Scientist: The target is the phosphohistidine phosphatase SixA from Acidobacteriota: MRAVRIHLLRHAEAEEASETGRDADRRLTDAGRKRTREMARALAALEPALSAVLVSPLVRSRQTAEPVAEACGFTGEVAETRALLPGADPEEVLEELARLGAESCLLVGHMPHLGRLLGRLLAGRRTTLEVPMKKAALALLETGRDPRTAAAELRLYLTPRALSKLR

The starting design is a 69-residue minibinder: DDDDDDDDSDDLYEAVSKPASKLARREVRKIRKNAKKNGGKVPPKVLKRLEKALEKAQEEQVRLIAAAI

This is the structural model for those sequences.
Amino acid sequence: MRAVRIHLLRHAEAEEASETGRDADRRLTDAGRKRTREMARALAALEPALSAVLVSPLVRSRQTAEPVAEACGFTGEVAETRALLPGADPEEVLEELARLGAESCLLVGHMPHLGRLLGRLLAGRRTTLEVPMKKAALALLETGRDPRTAAAELRLYLTPRALSKLR
Amino acid sequence: DDDDDDDDSDDLYEAVSKPASKLARREVRKIRKNAKKNGGKVPPKVLKRLEKALEKAQEEQVRLIAAAI
Repeated sequence: MRAVRIHLLRHAEAEEASETGRDADRRLTDAGRKRTREMARALAALEPALSAVLVSPLVRSRQTAEPVAEACGFTGEVAETRALLPGADPEEVLEELARLGAESCLLVGHMPHLGRLLGRLLAGRRTTLEVPMKKAALALLETGRDPRTAAAELRLYLTPRALSKLR
Repeated sequence: DDDDDDDDSDDLYEAVSKPASKLARREVRKIRKNAKKNGGKVPPKVLKRLEKALEKAQEEQVRLIAAAI
């Protein structure tokens, strides 16, 4: 049975305001773009062929996802889902993954949702655990074929601070 | 530093992730045990131990990635 690789990535640093005044339109800062490129380099060495990329519909999530997805050999469409919004129920995105059947996926979203999702994957449905995730941090989990199970294994956790030490 | 053979990506993945998954697995077992015991809640110090284990593991993980890219 082949494991499913789930990459949870919190969007990188974004500007405090947008030109439109809408939070959804806030763009990454230059620092955020730099962290994103560093993460892309690191992940490309480990994961040369992503099969699915899901992002929240907020601009900063897509701007974080695209360079990483490109570096990891992804050629499909970066799919937007409201299941990755800050307030979403973690079960919703797991349901989407189960329907997709993707073997290696990248999910780009926000706190507190990602922290709750990570807690859910590690400790099961009954937990109220929220694992802190810094902006531009990546957690990699492996699950069985159905990502909704409680048996995910944490394989990798990378922060931008750690990646800054690559050079 | 031109070791860029794409056929080796699964070998690197396993090398990078193996030590961290051992440390994380141990701390995750503690998290699951505490969650069962405390109605789904996990004490902050248990979560902090997971965070420290991840920090320790990522130093080695980054070193391995850097050597490969």

How does it sit?

Colleague: Two helices cover a largely hydrophobic surface that includes target Leu46, Leu122, Leu154 and Tyr157, while their connecting loop hydrogen-bonds to target Thr128. All structures and binding effects here are computed estimates, not measurements. Each round alters the template, the best design so far.

Scientist: First come Gln58 to Thr and Ile69 to Trp. Gln58 hydrogen-bonds to target Thr159; Ile69 only grazes the target. Say whether this raises predicted binding.

Colleague: It doesn't; it lowers it sharply. Thr58 bonds to target Tyr157's backbone instead, Trp69 meets target Ala42, and binder Asp10 loses its salt bridge. Either change could be responsible.

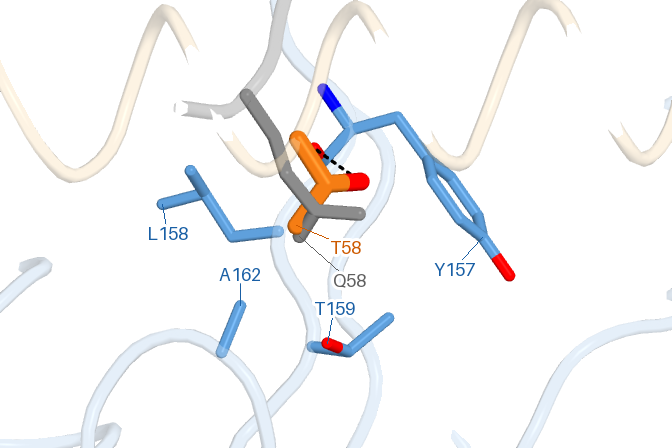
Gln58 to Thr near target Tyr157 and Thr159, with the old side chain gray, the new orange and target residues blue. In every panel, a dashed line is a polar contact in that particular model; the text counts only contacts that most of the models share.

Scientist: Next, Leu12 to Tyr and Arg32 to Lys. Leu12 contacts target Ala45 and Leu46; Arg32 bonds to the target backbone at Leu122 and Ala150. Is the prediction better, worse or the same?

Colleague: Far worse. Tyr12 scarcely reaches the target, and Lys32 loses both bonds, perhaps because they need arginine's branched tip.

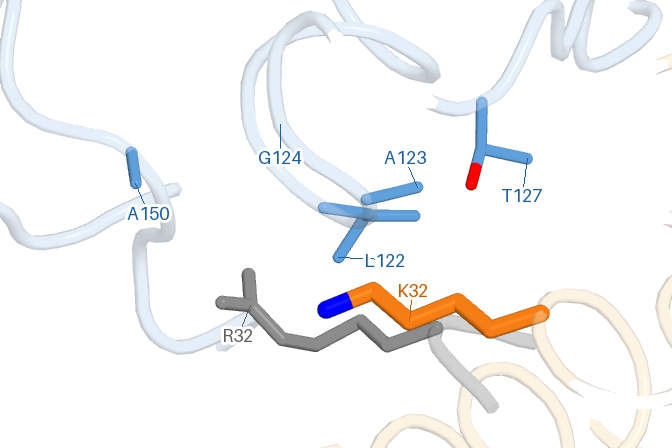
Arg32 to Lys near target Leu122 and Ala150.

Scientist: Take Leu50 to Phe and Glu51 to Met. Leu50 brushes target Leu122; Glu51 rests on target Pro132. Is binding predicted to strengthen?

Colleague: Yes, and this becomes the template. Both keep those neighbors and add target Val131, probably covering this nonpolar patch more fully.

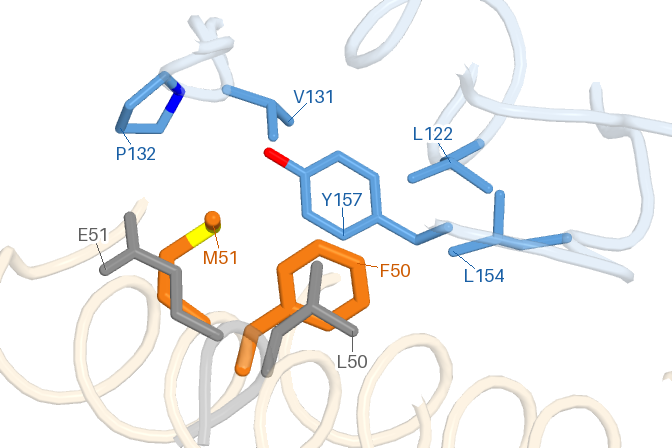
Leu50 to Phe and Glu51 to Met near target Leu122, Val131 and Pro132.

Scientist: Now Ala24 to Glu, Phe50 to Ile, Gln58 to Arg and Ile69 to Leu. The first three touch target Leu154, Val131 and Thr159 respectively; Ile69 is peripheral. Does predicted binding rise?

Colleague: It falls steeply, with no reliable placement of the binder. New charges beside hydrophobic surface may contribute.

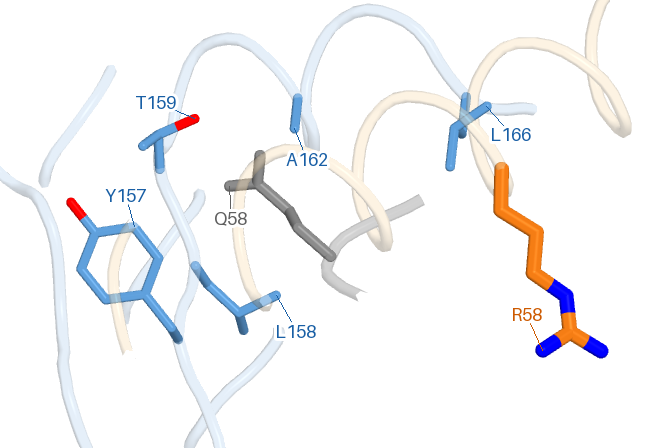
Gln58 to Arg, overlaid on the template's pose, near target Tyr157 and Thr159.

Scientist: How do Ala20 to Gly and Leu54 to Phe compare? Ala20 skims target Leu154; Leu54 lies against it and target Tyr157.

Colleague: Predicted binding is worse, though both keep their neighbors. Glycine may loosen the helix, or the ring may crowd the interface.

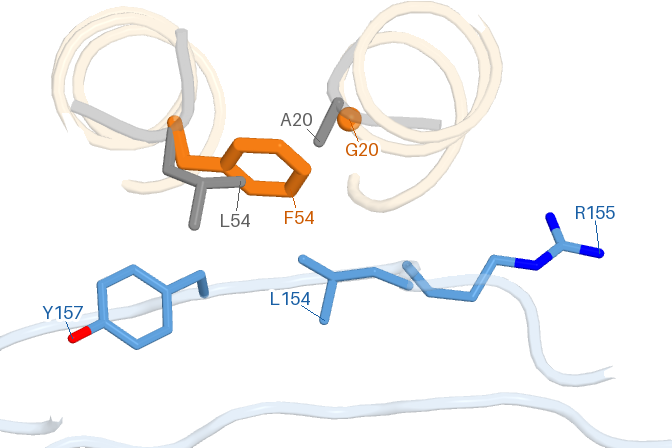
Ala20 to Gly and Leu54 to Phe near target Leu154 and Tyr157.

Scientist: Gln58, still bonded to target Thr159, goes to Ala alone. Is stronger binding expected?

Colleague: Yes, giving a new template. Ala58 gives up the hydrogen bonds and sits against target Tyr157. A small, helix-favoring residue apparently suits this spot better.

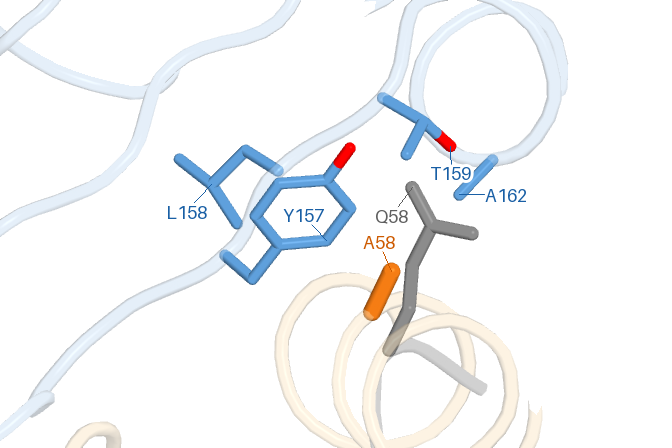
Gln58 to Ala near target Tyr157 and Thr159.

Scientist: Consider Glu14 to Ala, Lys41 to Arg, Ala58 to Ile and Glu59 to Asp. Glu14 pairs with target Arg155 and Ala58 meets target Tyr157; the others make glancing contact. Say whether predicted binding increases.

Colleague: It drops a long way. The salt bridge disappears, and Ile58 adds bulk without new partners; either might hurt.

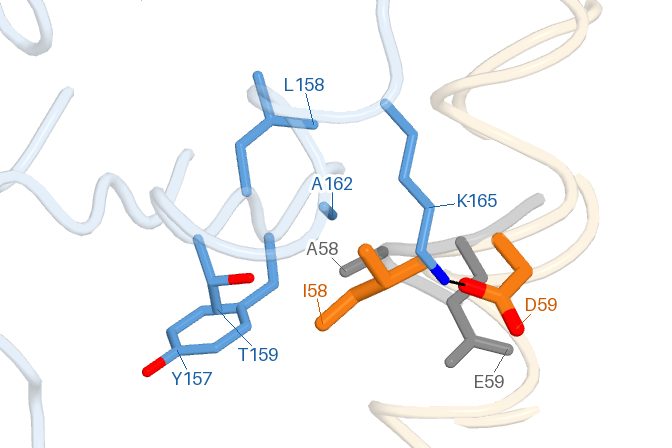
Ala58 to Ile and Glu59 to Asp near target Tyr157 and Ala162.

Scientist: Then Glu59 to Arg and Ile65 to Val. Glu59 grazes target Ala162; Ile65 covers target Ala42 and Leu46. Better, worse or the same?

Colleague: Worse, as modelled. Val65 keeps both contacts and Arg59 finds no stable partner, leaving the cause unclear.

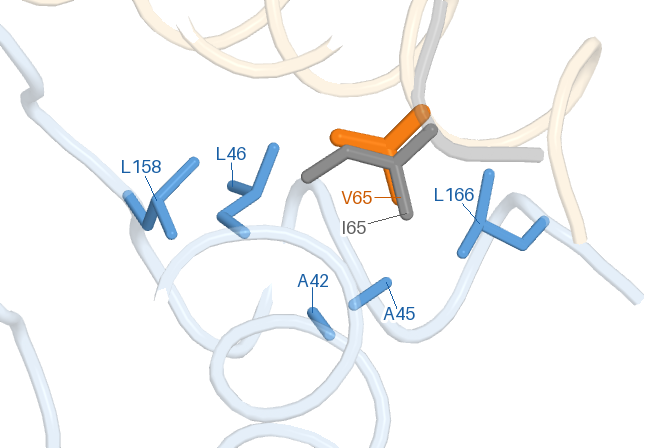
Ile65 to Val near target Ala42 and Leu46.

Scientist: Next are Leu12 to Met, Ala58 to Thr, Ile65 to Val and Ile69 to Asp. Leu12 and Ile65 share target Leu46, Ala58 touches target Tyr157, and Ile69 is marginal. Is binding predicted to tighten?

Colleague: No, it appears weaker. Thr58 gains a bond to target Tyr157's backbone, but Val65 loses target Ala42. An extra hydrogen bond guarantees nothing.

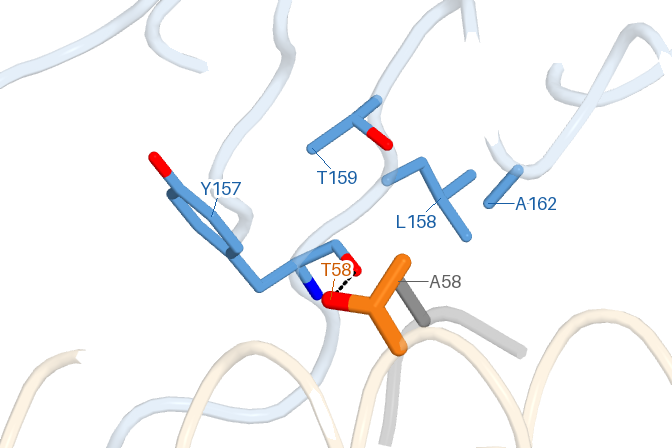
Ala58 to Thr near target Tyr157 and Leu158.

Scientist: Does changing Leu54 to Met, against target Leu154 and Tyr157, raise predicted binding?

Colleague: It doesn't; binding is about flat, and the template stays. Methionine keeps both contacts, so a flexible hydrophobic chain seems an adequate substitute.

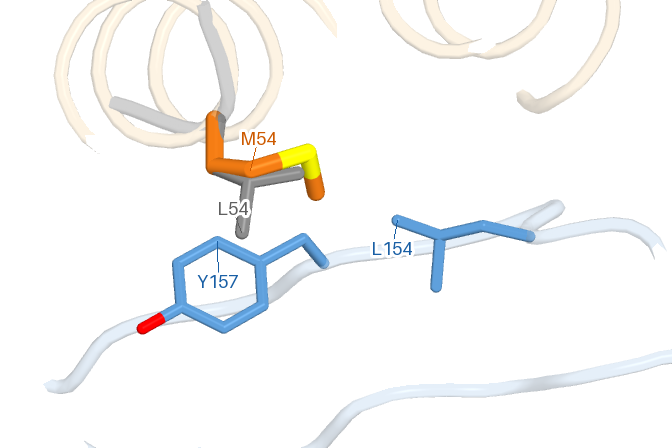
Leu54 to Met near target Leu154 and Tyr157.

Scientist: Take Tyr13 to Phe, Phe50 to Trp, Ala58 to Gln and Ile65 to Lys. The old residues touch target Leu140, Val131, Tyr157 and Leu46 respectively. How does the prediction compare?

Colleague: Far worse, without a dependable binding arrangement. Tryptophan's bulk or lysine's charge could disrupt packing, but neither is isolated.

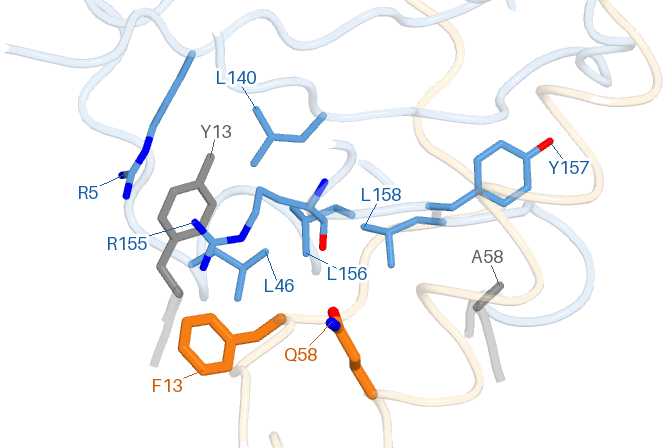
Tyr13 to Phe and Ala58 to Gln, overlaid on the template's pose, near target Leu140 and Tyr157.

Scientist: Now Arg25 to Lys, Ile31 to Val, Gly39 to Pro and Val62 to Ala. Arg25 pairs with target Glu153, Ile31 meets target Leu129, Gly39 skims target Arg126, and Val62 touches target Ala162, Leu163 and Leu166. Is stronger binding expected?

Colleague: No, weaker. Lys25 and Ala62 keep their partners, but Val31 hardly reaches Leu129, and proline may strain the binder's loop.

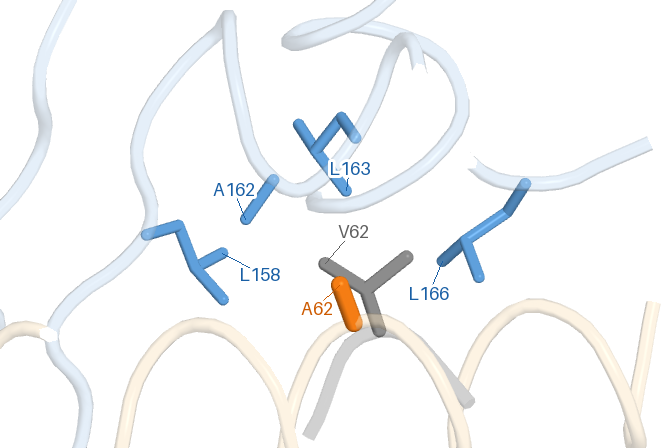
Val62 to Ala near target Ala162, Leu163 and Leu166.

Scientist: Then Tyr13 to Val and Ala66 to Met. Tyr13 lies on target Arg5 and Leu140; Ala66 brushes target Leu166. Say whether predicted binding rises.

Colleague: It falls. Met66 settles against Leu166, but Val13 trades both of the ring's partners for target Leu46.

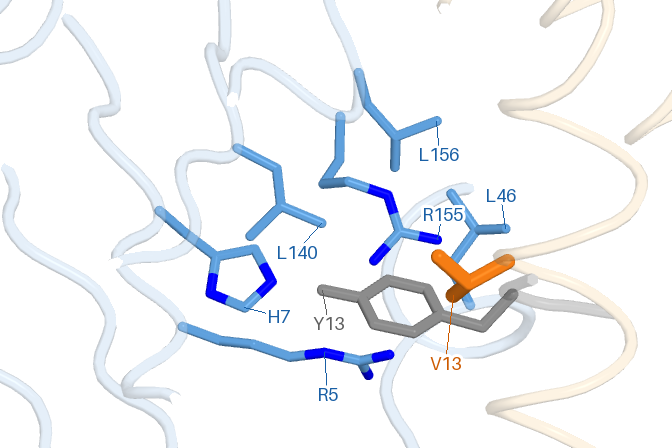
Tyr13 to Val near target Arg5, Leu46 and Leu140.

Scientist: Pair Tyr13 to Val with Ala58 to Asn, beside target Tyr157. Better, worse or the same?

Colleague: Predicted to be worse, although Asn58 bonds to target Thr159. Val13 again misses target Arg5 and Leu140, making the lost ring a shared suspect.

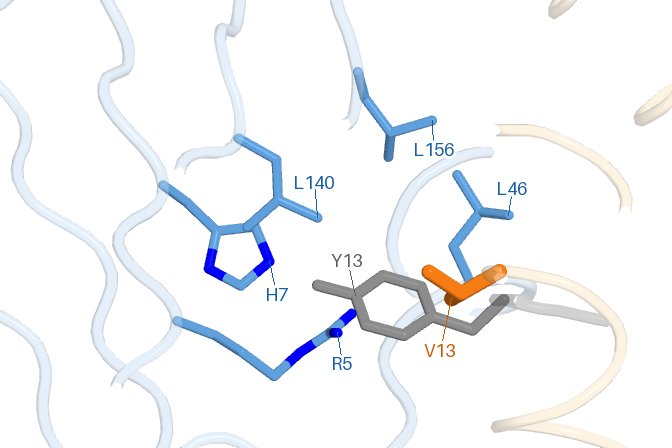
Tyr13 to Val near target Arg5 and Leu140.

Scientist: Ser17 hydrogen-bonds to target Arg155. Is Ser17 to Glu predicted to bind more strongly?

Colleague: No, more weakly. Glu17 pairs with target Arg5, but Arg155 loses both that hydrogen bond and its salt bridge with binder Glu14. The longer side chain probably disturbs this network.

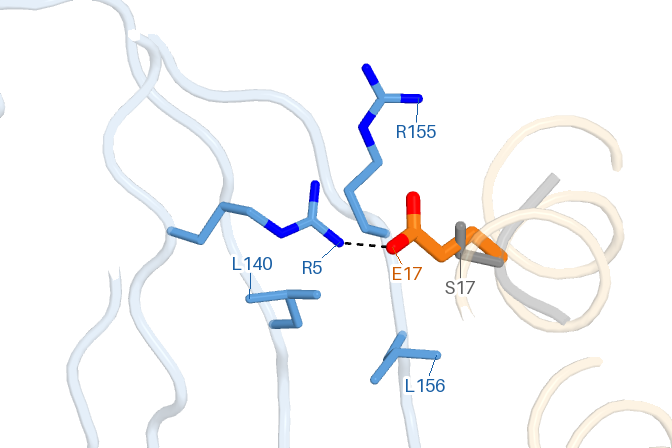
Ser17 to Glu near target Arg5 and Arg155.

Scientist: Arg49 has no lasting target contact. Does Arg49 to Lys raise predicted binding?

Colleague: It stays roughly level, so the template stands. Lysine keeps the charge and likewise stays off the interface.

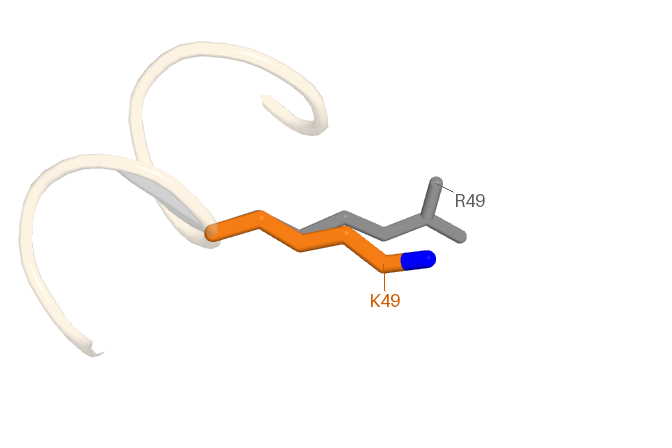
Arg49 to Lys, with no target residue close enough to draw.

Scientist: How does Arg25 to Ser compare, given Arg25's salt bridge with target Glu153?

Colleague: About the same in prediction, and it isn't kept. Ser25 has no steady contact, suggesting that the bridge contributes little.

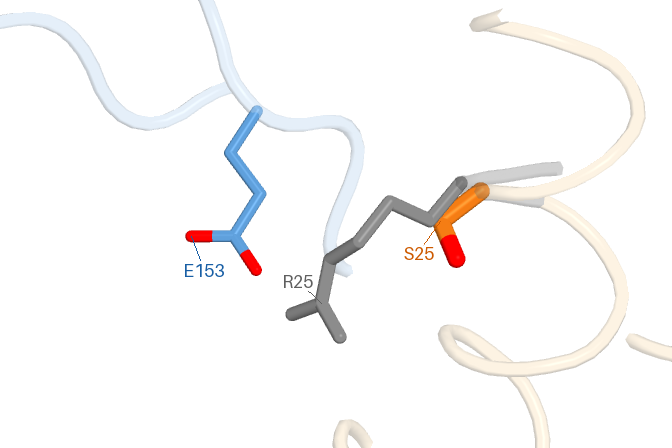
Arg25 to Ser near target Glu153.

Scientist: Take Tyr13 to Phe, Ala24 to Leu, Val62 to Ala and Ile65 to Thr. The old residues touch target Leu140, Leu154, Ala162 and Leu46 respectively. Is stronger binding predicted?

Colleague: Yes, and all four enter the template. Each keeps that partner; Phe13 adds target Arg155, while Ala62 loses target Leu166. Leu24 may cover Leu154 more fully, but the credit can't be divided. Phe13 and Ala62 also appear in weaker combinations, so accompanying changes matter.

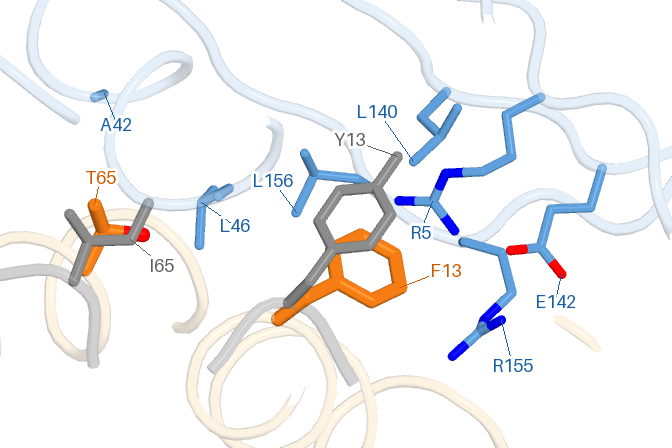
Tyr13 to Phe and Ile65 to Thr near target Ala42, Leu46, Leu140 and Arg155.

Scientist: Which design is best overall?

Colleague: That last one, predicted to bind far better than the start, with a confidently modelled interface: DDDDDDDDSDDLFEAVSKPASKLLRREVRKIRKNAKKNGGKVPPKVLKRFMKALEKAAEEQARLTAAAI

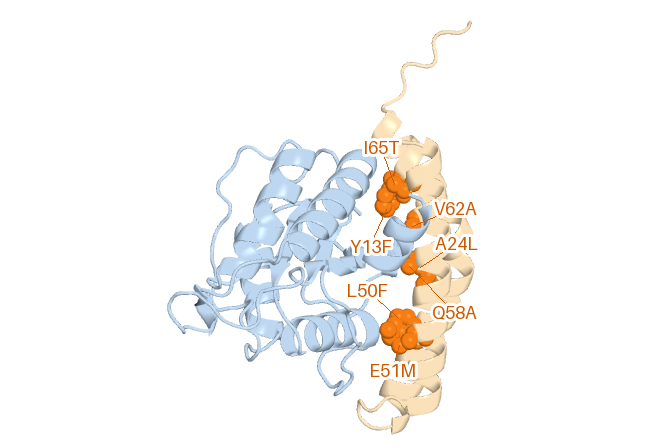
The final complex, target pale blue and binder pale orange, with side chains differing from the start as orange spheres.

Scientist: What does this target want from a binder?

Colleague: The predictions favor hydrophobic coverage: an aromatic ring at binder position 13 against target Arg5 and Leu140, Phe50 and Met51 around target Val131 and Pro132, and leucine or methionine at 54 on target Tyr157. They favor small Ala58, the only improvement traced to a single change. Leu24, Ala62 and Thr65 are supported only as a group with Phe13.

Among polar contacts, they favor keeping binder Ser17 and Glu14 on target Arg155, and probably Arg32 on the target backbone; positions 25 and 49 look tolerant. They argue against glutamate at 17 and, less certainly, against valine at 13, larger residues at 58, and charges on the hydrophobic contacts at 24 and 65.